The target was a ferritin-like diiron domain-containing protein from Synechococcus; proteins of this family are built around a bundle of helices that holds a two-iron centre. The sequence used may be one domain of it. The binder was a nanobody of 119 residues.

Target sequence: MTTTPNTEALAVASRPAQRRRPVPRALAADVLSHLQLHLQMELQASYDYFRLAVWFAERDLKGFAAFARQEALSEHQHACLVADHLIDRSQPVELATLQPNTDTWDSVEAATKFVFDNEVAVTASAQQIYSMAERAGDYITSVFLDGILQQQTDSEAQAAYMMSRVRLAGEDAAALLLIDQELSRGEDDRPRLAKDGDS

Starting binder sequence: EVQLLESGGGLVQPGGSLRLSCAASGRITSNALLAWFRQAPGKERELVSEISHRGHTNYADSVKGRFTISRDNSKNTLYLQMNSLKPEDTAVYYCNAYMLVGSRLVDYWGQGTLVTVSS

Co-folded model of the target and the binder:
Amino acid sequence: MTTTPNTEALAVASRPAQRRRPVPRALAADVLSHLQLHLQMELQASYDYFRLAVWFAERDLKGFAAFARQEALSEHQHACLVADHLIDRSQPVELATLQPNTDTWDSVEAATKFVFDNEVAVTASAQQIYSMAERAGDYITSVFLDGILQQQTDSEAQAAYMMSRVRLAGEDAAALLLIDQELSRGEDDRPRLAKDGDS
Amino acid sequence: EVQLLESGGGLVQPGGSLRLSCAASGRITSNALLAWFRQAPGKERELVSEISHRGHTNYADSVKGRFTISRDNSKNTLYLQMNSLKPEDTAVYYCNAYMLVGSRLVDYWGQGTLVTVSS
Repeated sequence: MTTTPNTEALAVASRPAQRRRPVPRALAADVLSHLQLHLQMELQASYDYFRLAVWFAERDLKGFAAFARQEALSEHQHACLVADHLIDRSQPVELATLQPNTDTWDSVEAATKFVFDNEVAVTASAQQIYSMAERAGDYITSVFLDGILQQQTDSEAQAAYMMSRVRLAGEDAAALLLIDQELSRGEDDRPRLAKDGDS
Repeated sequence: EVQLLESGGGLVQPGGSLRLSCAASGRITSNALLAWFRQAPGKERELVSEISHRGHTNYADSVKGRFTISRDNSKNTLYLQMNSLKPEDTAVYYCNAYMLVGSRLVDYWGQGTLVTVSS
């Protein structure tokens, strides 16, 4: 019979401090718990936008599908940033089950509203955690969230613009295909004097 | 659908104790935050205490050292032990679950249980 793992390895792993790197100041309990929920929210949003991209592609709206895929990547990047912040602060990263989105949307407008409403919800969650971090004097977390909140300003504005353009088109298939063609070419972006960095 | 049902409220004299319970039915996600809120007449609802699934707790300053939140994940039940009660603690106490449903963070609320602290 091969030997079981010996207790010598466990004893070395449990030894105090001599081989541990210094740890940053711990997060306040409410900040930690809400960052864990926010991470889950970002991962779920990314998965939902993947489903939305599929929904558009199944309907031969490949420009809208590309738009939704980019939104999925953006939410995944936010999840990575939240996870990295937790890791850097020596906190656990807690993952839960993601649920497959089985929604069907009644129209392209309903689909773009879904994106806008999701972005507003992500912003609201980040704003709540910002307030918690400020009350706890956790300015490192506040600085981290400034970056996410700044990106959310752009994300909400772009989603609102898209919903407005689709609303103008209504159920006119030719108008929707024109917007779709512009998205395929990267030409349907909200008006602004200077482009900020991509999200 | 999550349903929350509070119990254990009542009338108590200052300095007394009460234990509130909240039974949850339906699926509570593994990282849901459970909490007690309270609302006194004419005031806005305020957080009393919250607890993560790992047992990390947070308390409002006004109740620290007097109230203890706990949860029993196997029974899907949240508790609030309230000691050294003061007239200022008089309020309707609400059980709350804050969790991800789809892509949304959602608050679920119970109906509330009245706690009255008076002589």

Residues are numbered sequentially along each chain as shown, not by an antibody scheme. The site on the target was mostly helical. It offered a nonpolar strip (target L37 and M41) flanked by polar and acidic side chains, including target H34, Q40, Q44, D48, N118 and Q128, with a nearby loop holding target E94, A96, T97 and Q99. In the starting model, binder L33, Y98, L100 and L105 covered the nonpolar strip. Binder R54 formed a salt bridge with target E94, binder S103 hydrogen-bonded to target D48 and N118, and binder R104 held target N118. Binder N31 lay against target A96.

All of this is computed: both the structures and the verdicts on binding came from prediction, and nothing was measured in an assay. At each step, edits were made to the best design so far, called the parent.

What the variant with T57D and L100Y did to predicted binding, relative to the parent, was reduce it greatly. L100, in CDR3, had packed against target Q40, M41 and Q44, while T57, in CDR2, only grazed target A29. The model could not place the variant with confidence, so its new contacts are unknown. Tyrosine may have been too large for the space leucine filled, but the two edits were not separated. The parent was kept.

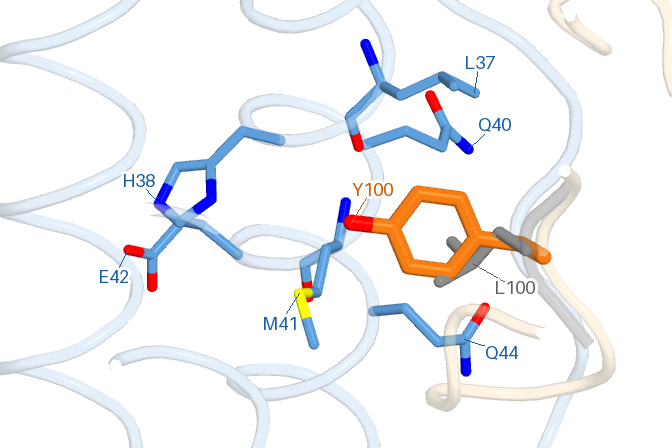
Close-up of L100Y laid onto the parent's pose, with the old side chain gray, the new one orange and target residues, including Q40, M41 and Q44, blue. Throughout, dashed lines are the polar contacts of just the one model drawn; the text goes by what most predictions agree on, which may be fewer bonds.

Here is what T29P was predicted to do to this binder: it kept affinity about the same. Position 29, in CDR1, had no lasting contact with the target before or after the edit. Binder N31 gained packing against target L37, with no clear effect. An edit this far from the target probably had little to act on. The parent was kept.

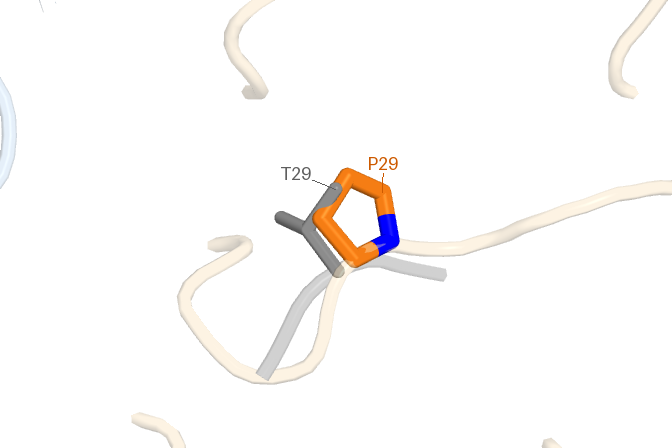
Close-up of T29P, with no target residue near enough to be drawn.

Probably, Y98K left the binder holding the target far less tightly, according to the prediction. In the parent, this CDR3 tyrosine packed against target H34 and L37 and hydrogen-bonded to target Q128. No reliable placement was found for the lysine variant. Lysine has no aromatic ring to cover target L37, which may explain the loss. The parent was kept.

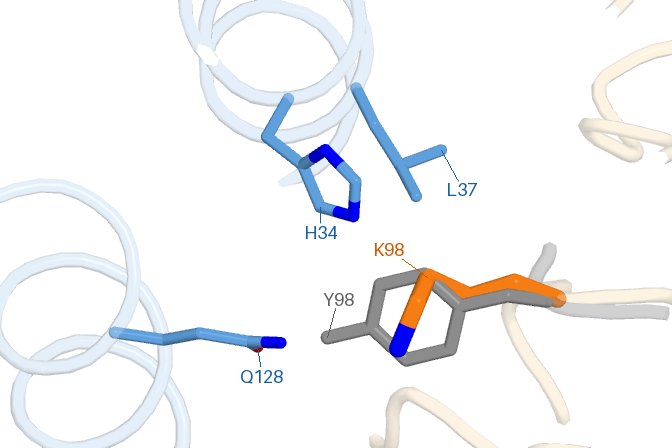
Close-up of Y98K with target residues H34, L37 and Q128.

Predicted binding of the target by this binder after L105Y deteriorated sharply. L105, in CDR3, had rested against target L37 and M41, a purely nonpolar contact. The tyrosine variant had no trustworthy pose. The likely problem was a larger side chain, tipped with a polar hydroxyl, where a compact nonpolar one had fitted. The parent was kept.

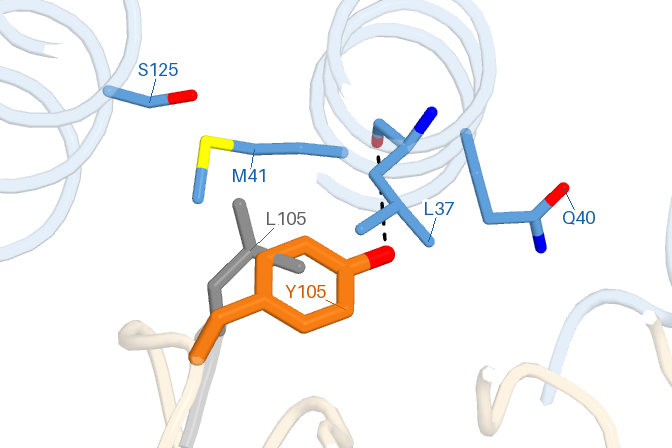
Close-up of L105Y with target residues L37, Q40, M41 and S125.

Once the L100P variant was considered, binding was expected to decrease relative to the parent, by a plain margin. The edit replaced the leucine that packed against target Q40, M41 and Q44, and again the model settled on no dependable pose. Proline is smaller and stiffens the backbone, so it probably could neither fill leucine's place nor keep the loop's shape. The parent was kept.

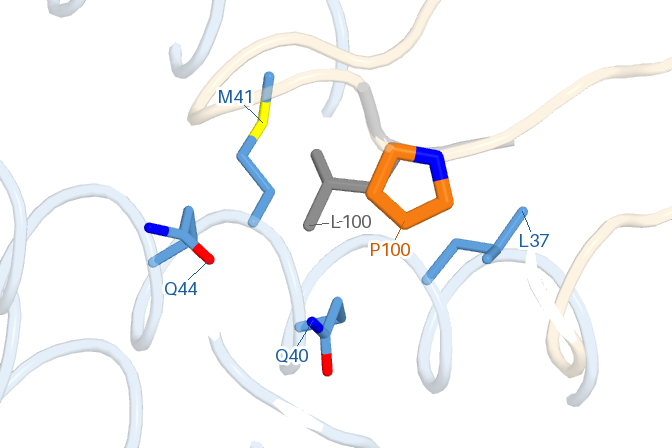
Close-up of L100P with target residues L37, Q40, M41 and Q44.

Binding was evaluated computationally for G102D together with L105Y, a pair predicted to hurt it plainly. G102 had only brushed target Q44, whereas L105 had packed against target L37 and M41. The variant's contacts could not be read, for want of a confident placement. The loss is in keeping with L105Y alone, perhaps again through tyrosine's size, but the share due to G102D is unknown. The parent was kept.

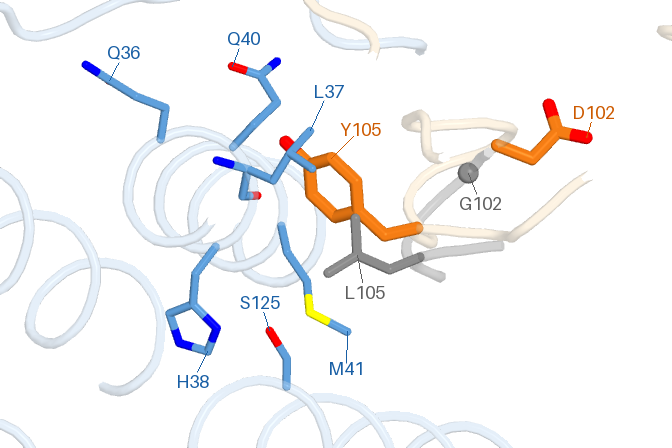
Close-up of G102D and L105Y laid onto the parent's pose, with target residues including L37, Q40 and M41.

What the Y98N variant did to predicted binding, relative to the parent, was reduce it by a large margin. The tyrosine's packing against target H34 and L37 and its hydrogen bond to target Q128 were both at stake, and no firm pose emerged for the replacement. Asparagine can hydrogen-bond, but it is small and has no ring, so lost aromatic bulk is the likelier cause. The parent was kept.

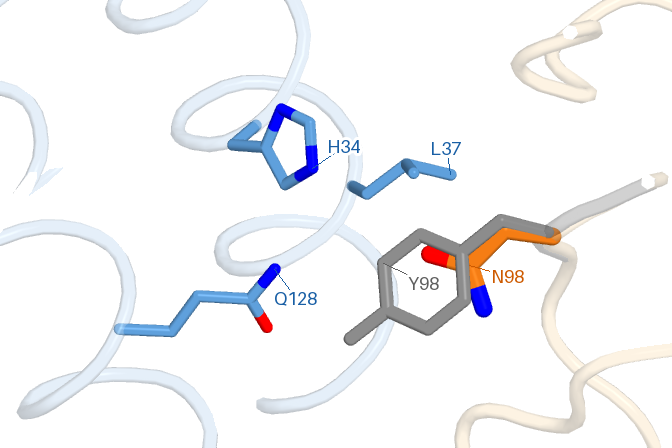
Close-up of Y98N laid onto the parent's pose, with target residues H34, L37 and Q128.

Here is what L100V with L105V was predicted to do to this binder: it lowered affinity greatly. The two leucines had together covered target L37, Q40, M41 and Q44. The double variant was not placed with confidence. Valine is nonpolar too, but shorter, so it may have left gaps against the helices; which position mattered more cannot be told. The parent was kept.

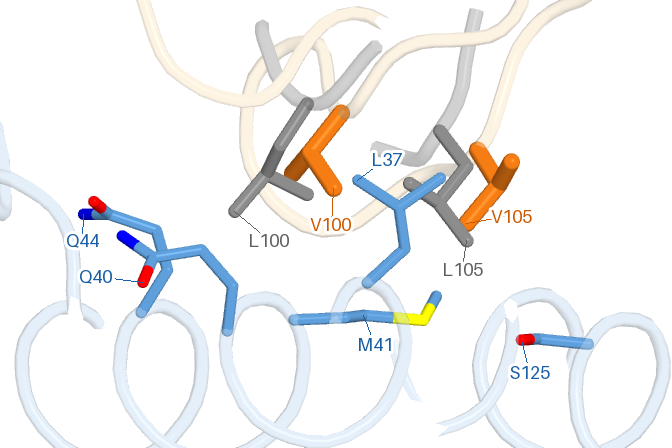
Close-up of L100V and L105V with target residues L37, Q40, M41, Q44 and S125.

Probably, S103K left the binder holding the target less tightly, a plain loss in the prediction. S103, in CDR3, had hydrogen-bonded to target D48 and N118. The lysine variant gave no pose clear enough to show what replaced those bonds. Charge alone does not account for the result, since lysine's positive charge could have suited target D48; its length may have been the difficulty. The parent was kept.

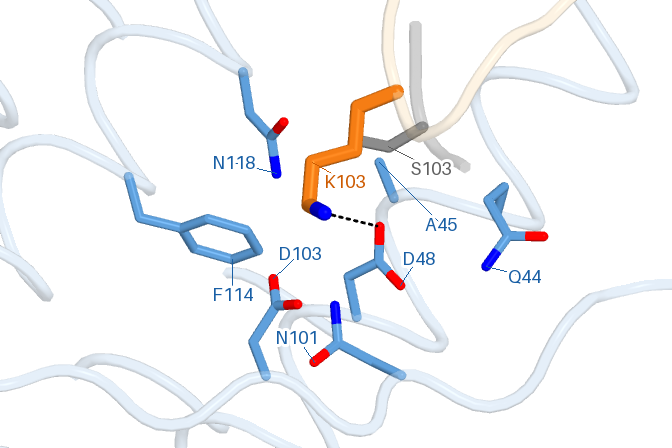
Close-up of S103K with target residues including Q44, D48 and N118.

Predicted binding of the target by this binder after S103K with L105Y deteriorated severely. The pair altered both the serine bonded to target D48 and N118 and the leucine set against target L37 and M41. Once more, the model was unsure where the binder sat. Each edit had also lowered predicted binding alone, so two larger side chains in one loop may simply have compounded the trouble. The parent was kept.

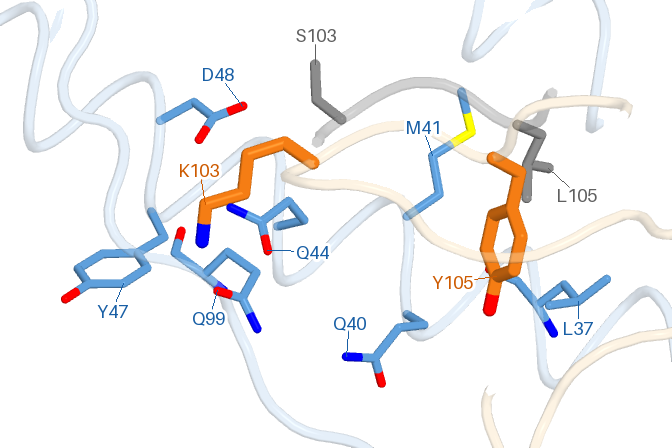
Close-up of S103K and L105Y laid onto the parent's pose, with target residues including L37, M41 and D48.

Once the variant with N31L and L33I was considered, binding was expected to increase greatly relative to the parent. Both positions are in CDR1. N31 had touched only target A96, while L31 packed against target Q40, E94 and A96. I33 kept the contacts of L33 with target S33, H34 and L37. The added nonpolar surface at position 31 is a plausible reason, though neither edit was tested alone. Both were carried forward in the new parent.

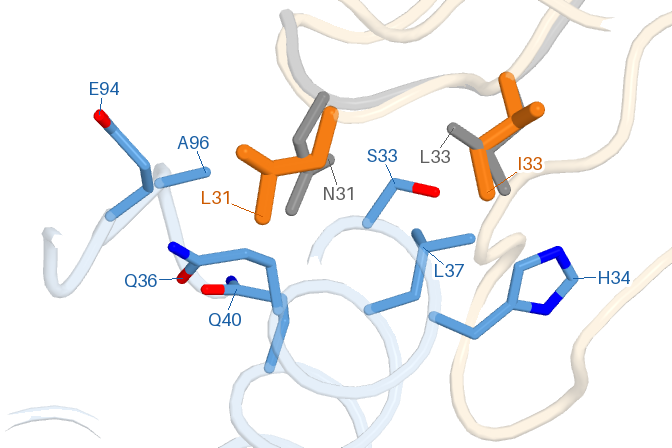
Close-up of N31L and L33I with target residues including H34, L37, Q40, E94 and A96.

Binding was evaluated computationally for S30E together with T57A, a pair predicted to help it plainly. In CDR1, S30 had barely reached target A96; E30 packed against it and hydrogen-bonded to both the side chain and the backbone of target T97. In CDR2, A57 grazed target A29 just as T57 had. Binder S103 also regained a bond to target D48. The new polar contacts of E30 probably contributed, but the pair was not split. Both edits were carried forward.

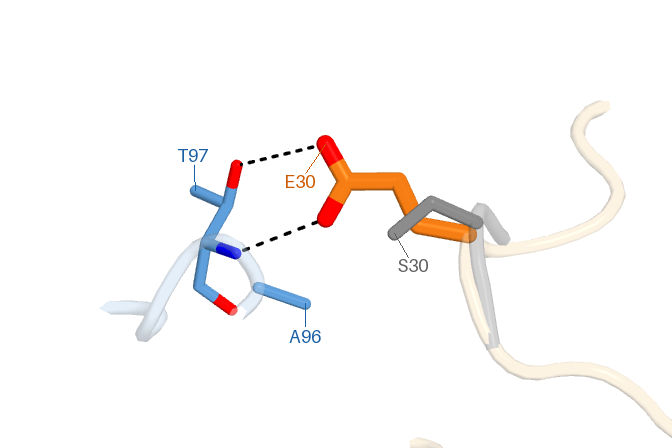
Close-up of S30E with target residues A96 and T97.

What the I33R variant did to predicted binding, relative to the parent, was reduce it plainly. I33 had packed against target S33, H34 and L37; R33 only skimmed target S33 and H34 and lost target L37. Binder S103 also lost its bond to target D48. A long, charged side chain was probably a poor match for nonpolar target L37. The parent was kept.

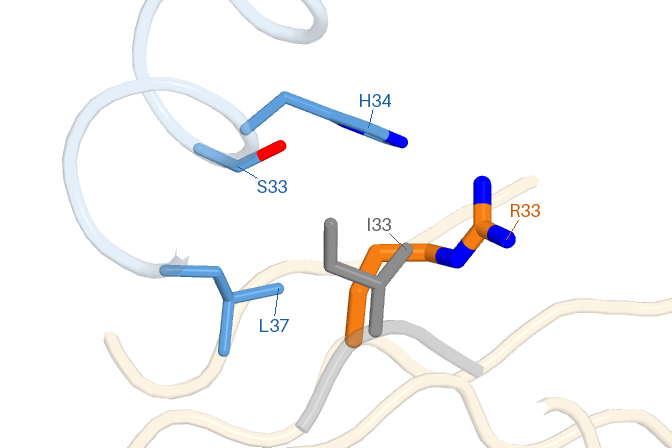
Close-up of I33R with target residues S33, H34 and L37.

Here is what N58S was predicted to do to this binder: it raised affinity, by a plain margin. Position 58 is in CDR2. N58 had scarcely met target D30, whereas S58 packed against it. The smaller polar side chain may have allowed a closer approach, and as a single edit it can be credited with the change. It was carried forward, joining S30E, N31L, L33I and T57A in the parent.

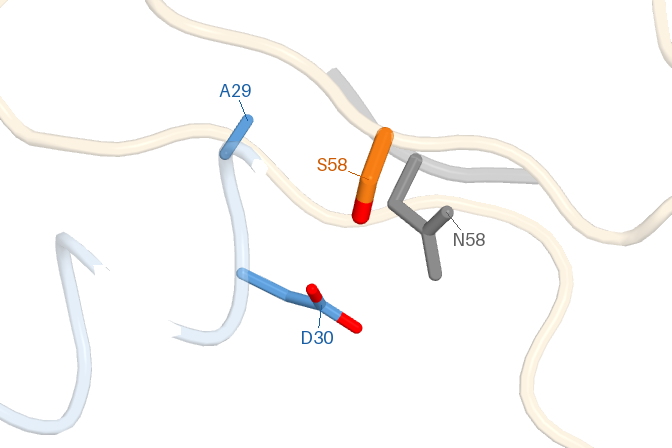
Close-up of N58S with target residues A29 and D30.

Probably, L31Y with I33F left the binder holding the target far less tightly, according to the prediction. In the parent, L31 packed against target Q40 and A96, and I33 against target S33, H34 and L37. The model offered no convincing pose for the variant. Two bulky aromatic rings may have been too much for a space that held aliphatic side chains, though neither edit was isolated. The parent was kept.

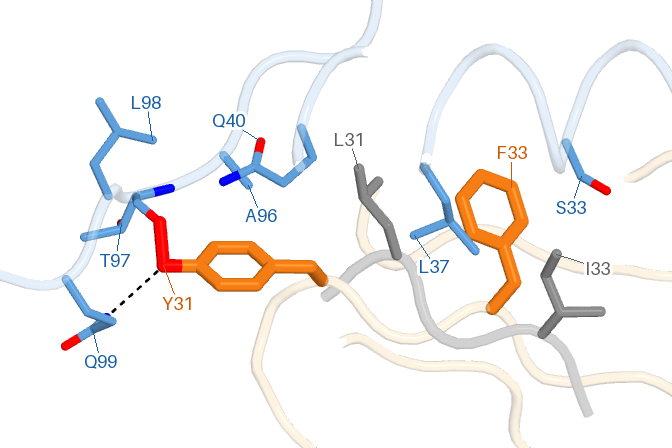
Close-up of L31Y and I33F with target residues including S33, L37, Q40 and A96.

Predicted binding of the target by this binder after Y98T with S103D deteriorated heavily. T98 kept only a faint touch on target L37, losing target H34 and the bond to target Q128. D103 lost the serine's bond to target N118 and brought a negative charge near target D48, which is also negative. Lost aromatic contact and charge repulsion both probably counted, in unknown proportion. The parent was kept.

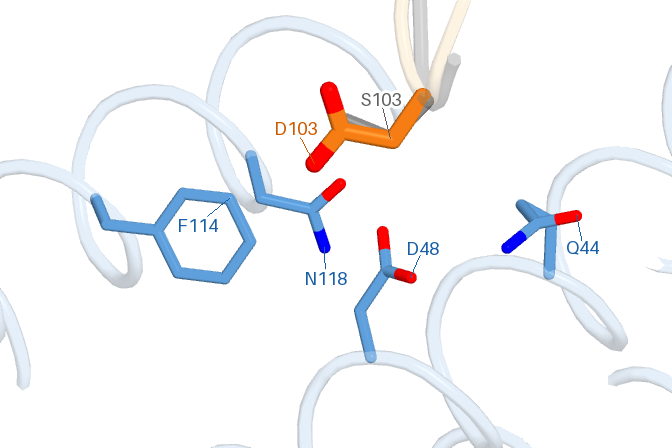
Close-up of S103D with target residues Q44, D48, F114 and N118.

Once the variant with A57Y and S103L was considered, binding was expected to decrease plainly relative to the parent. Y57 still only grazed target A29. L103 packed against target M41, Q44, A45, D48 and N118, but the serine's hydrogen bond to target N118 was gone. Binder E50 also lost its bond to target H34 and came near the like charge of target D30. Nonpolar leucine may have been a poor exchange for serine beside polar target residues, but the pair was not separated. The parent was kept.

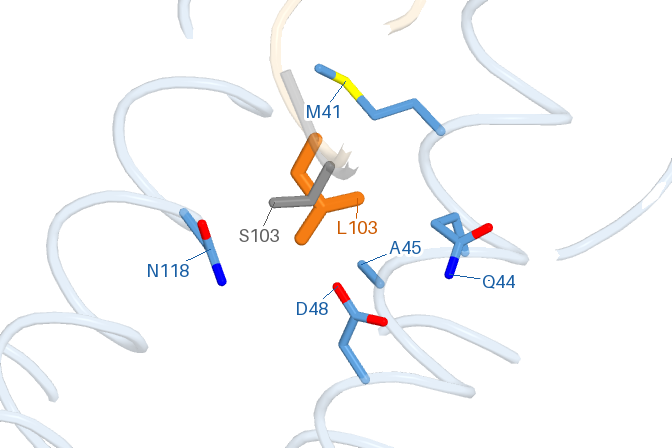
Close-up of S103L with target residues M41, Q44, A45, D48 and N118.

The best design overall was therefore the one reached with N58S. It carried S30E, N31L, L33I, T57A and N58S, and was predicted to bind far better than the starting binder.

Final binder sequence: EVQLLESGGGLVQPGGSLRLSCAASGRITELAILAWFRQAPGKERELVSEISHRGHASYADSVKGRFTISRDNSKNTLYLQMNSLKPEDTAVYYCNAYMLVGSRLVDYWGQGTLVTVSS

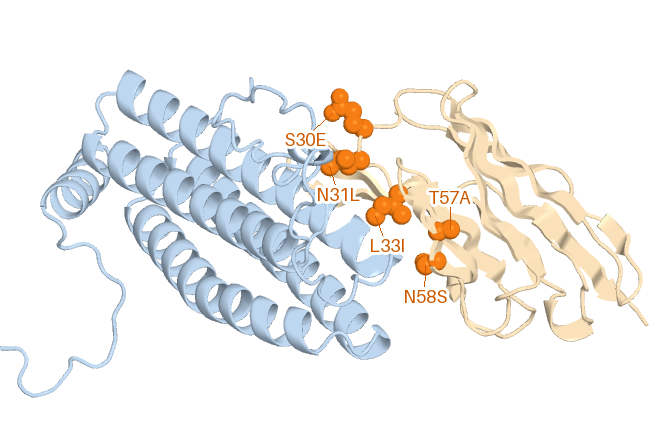
The whole final complex, with the target pale blue, the binder pale orange and the side chains that differ from the start shown as orange spheres.

For this target, the predictions favored a binder whose CDR3 covers the nonpolar strip at target L37 and M41. Position 98 called for tyrosine: lysine and asparagine each failed to replace it, and threonine did no better in a paired edit. Leucine was the best choice tried at positions 100 and 105. Proline at 100 and tyrosine at 105 were each unfavorable alone, while the case against valine rests on a double edit. At position 103, small, uncharged serine, bonded to target N118, outdid lysine; aspartate and leucine also fared worse there, but only in pairs.

In CDR1, position 33 suited an aliphatic side chain and not arginine. Leucine at 31 and glutamate at 30, the latter reaching target T97, came with predicted gains, though each arrived with a partner edit. Aromatic side chains at 31 and 33 together were best avoided. In CDR2, serine at 58 was favored beside target D30. Binder R54 kept its salt bridge with target E94 and binder R104 its bond to target N118; neither was varied, so their importance is only inferred. Extra contact was not enough by itself, as the S103L pair showed: the predictions favored nonpolar side chains of the right size over the strip, and small or hydrogen-bonding ones at its polar edges.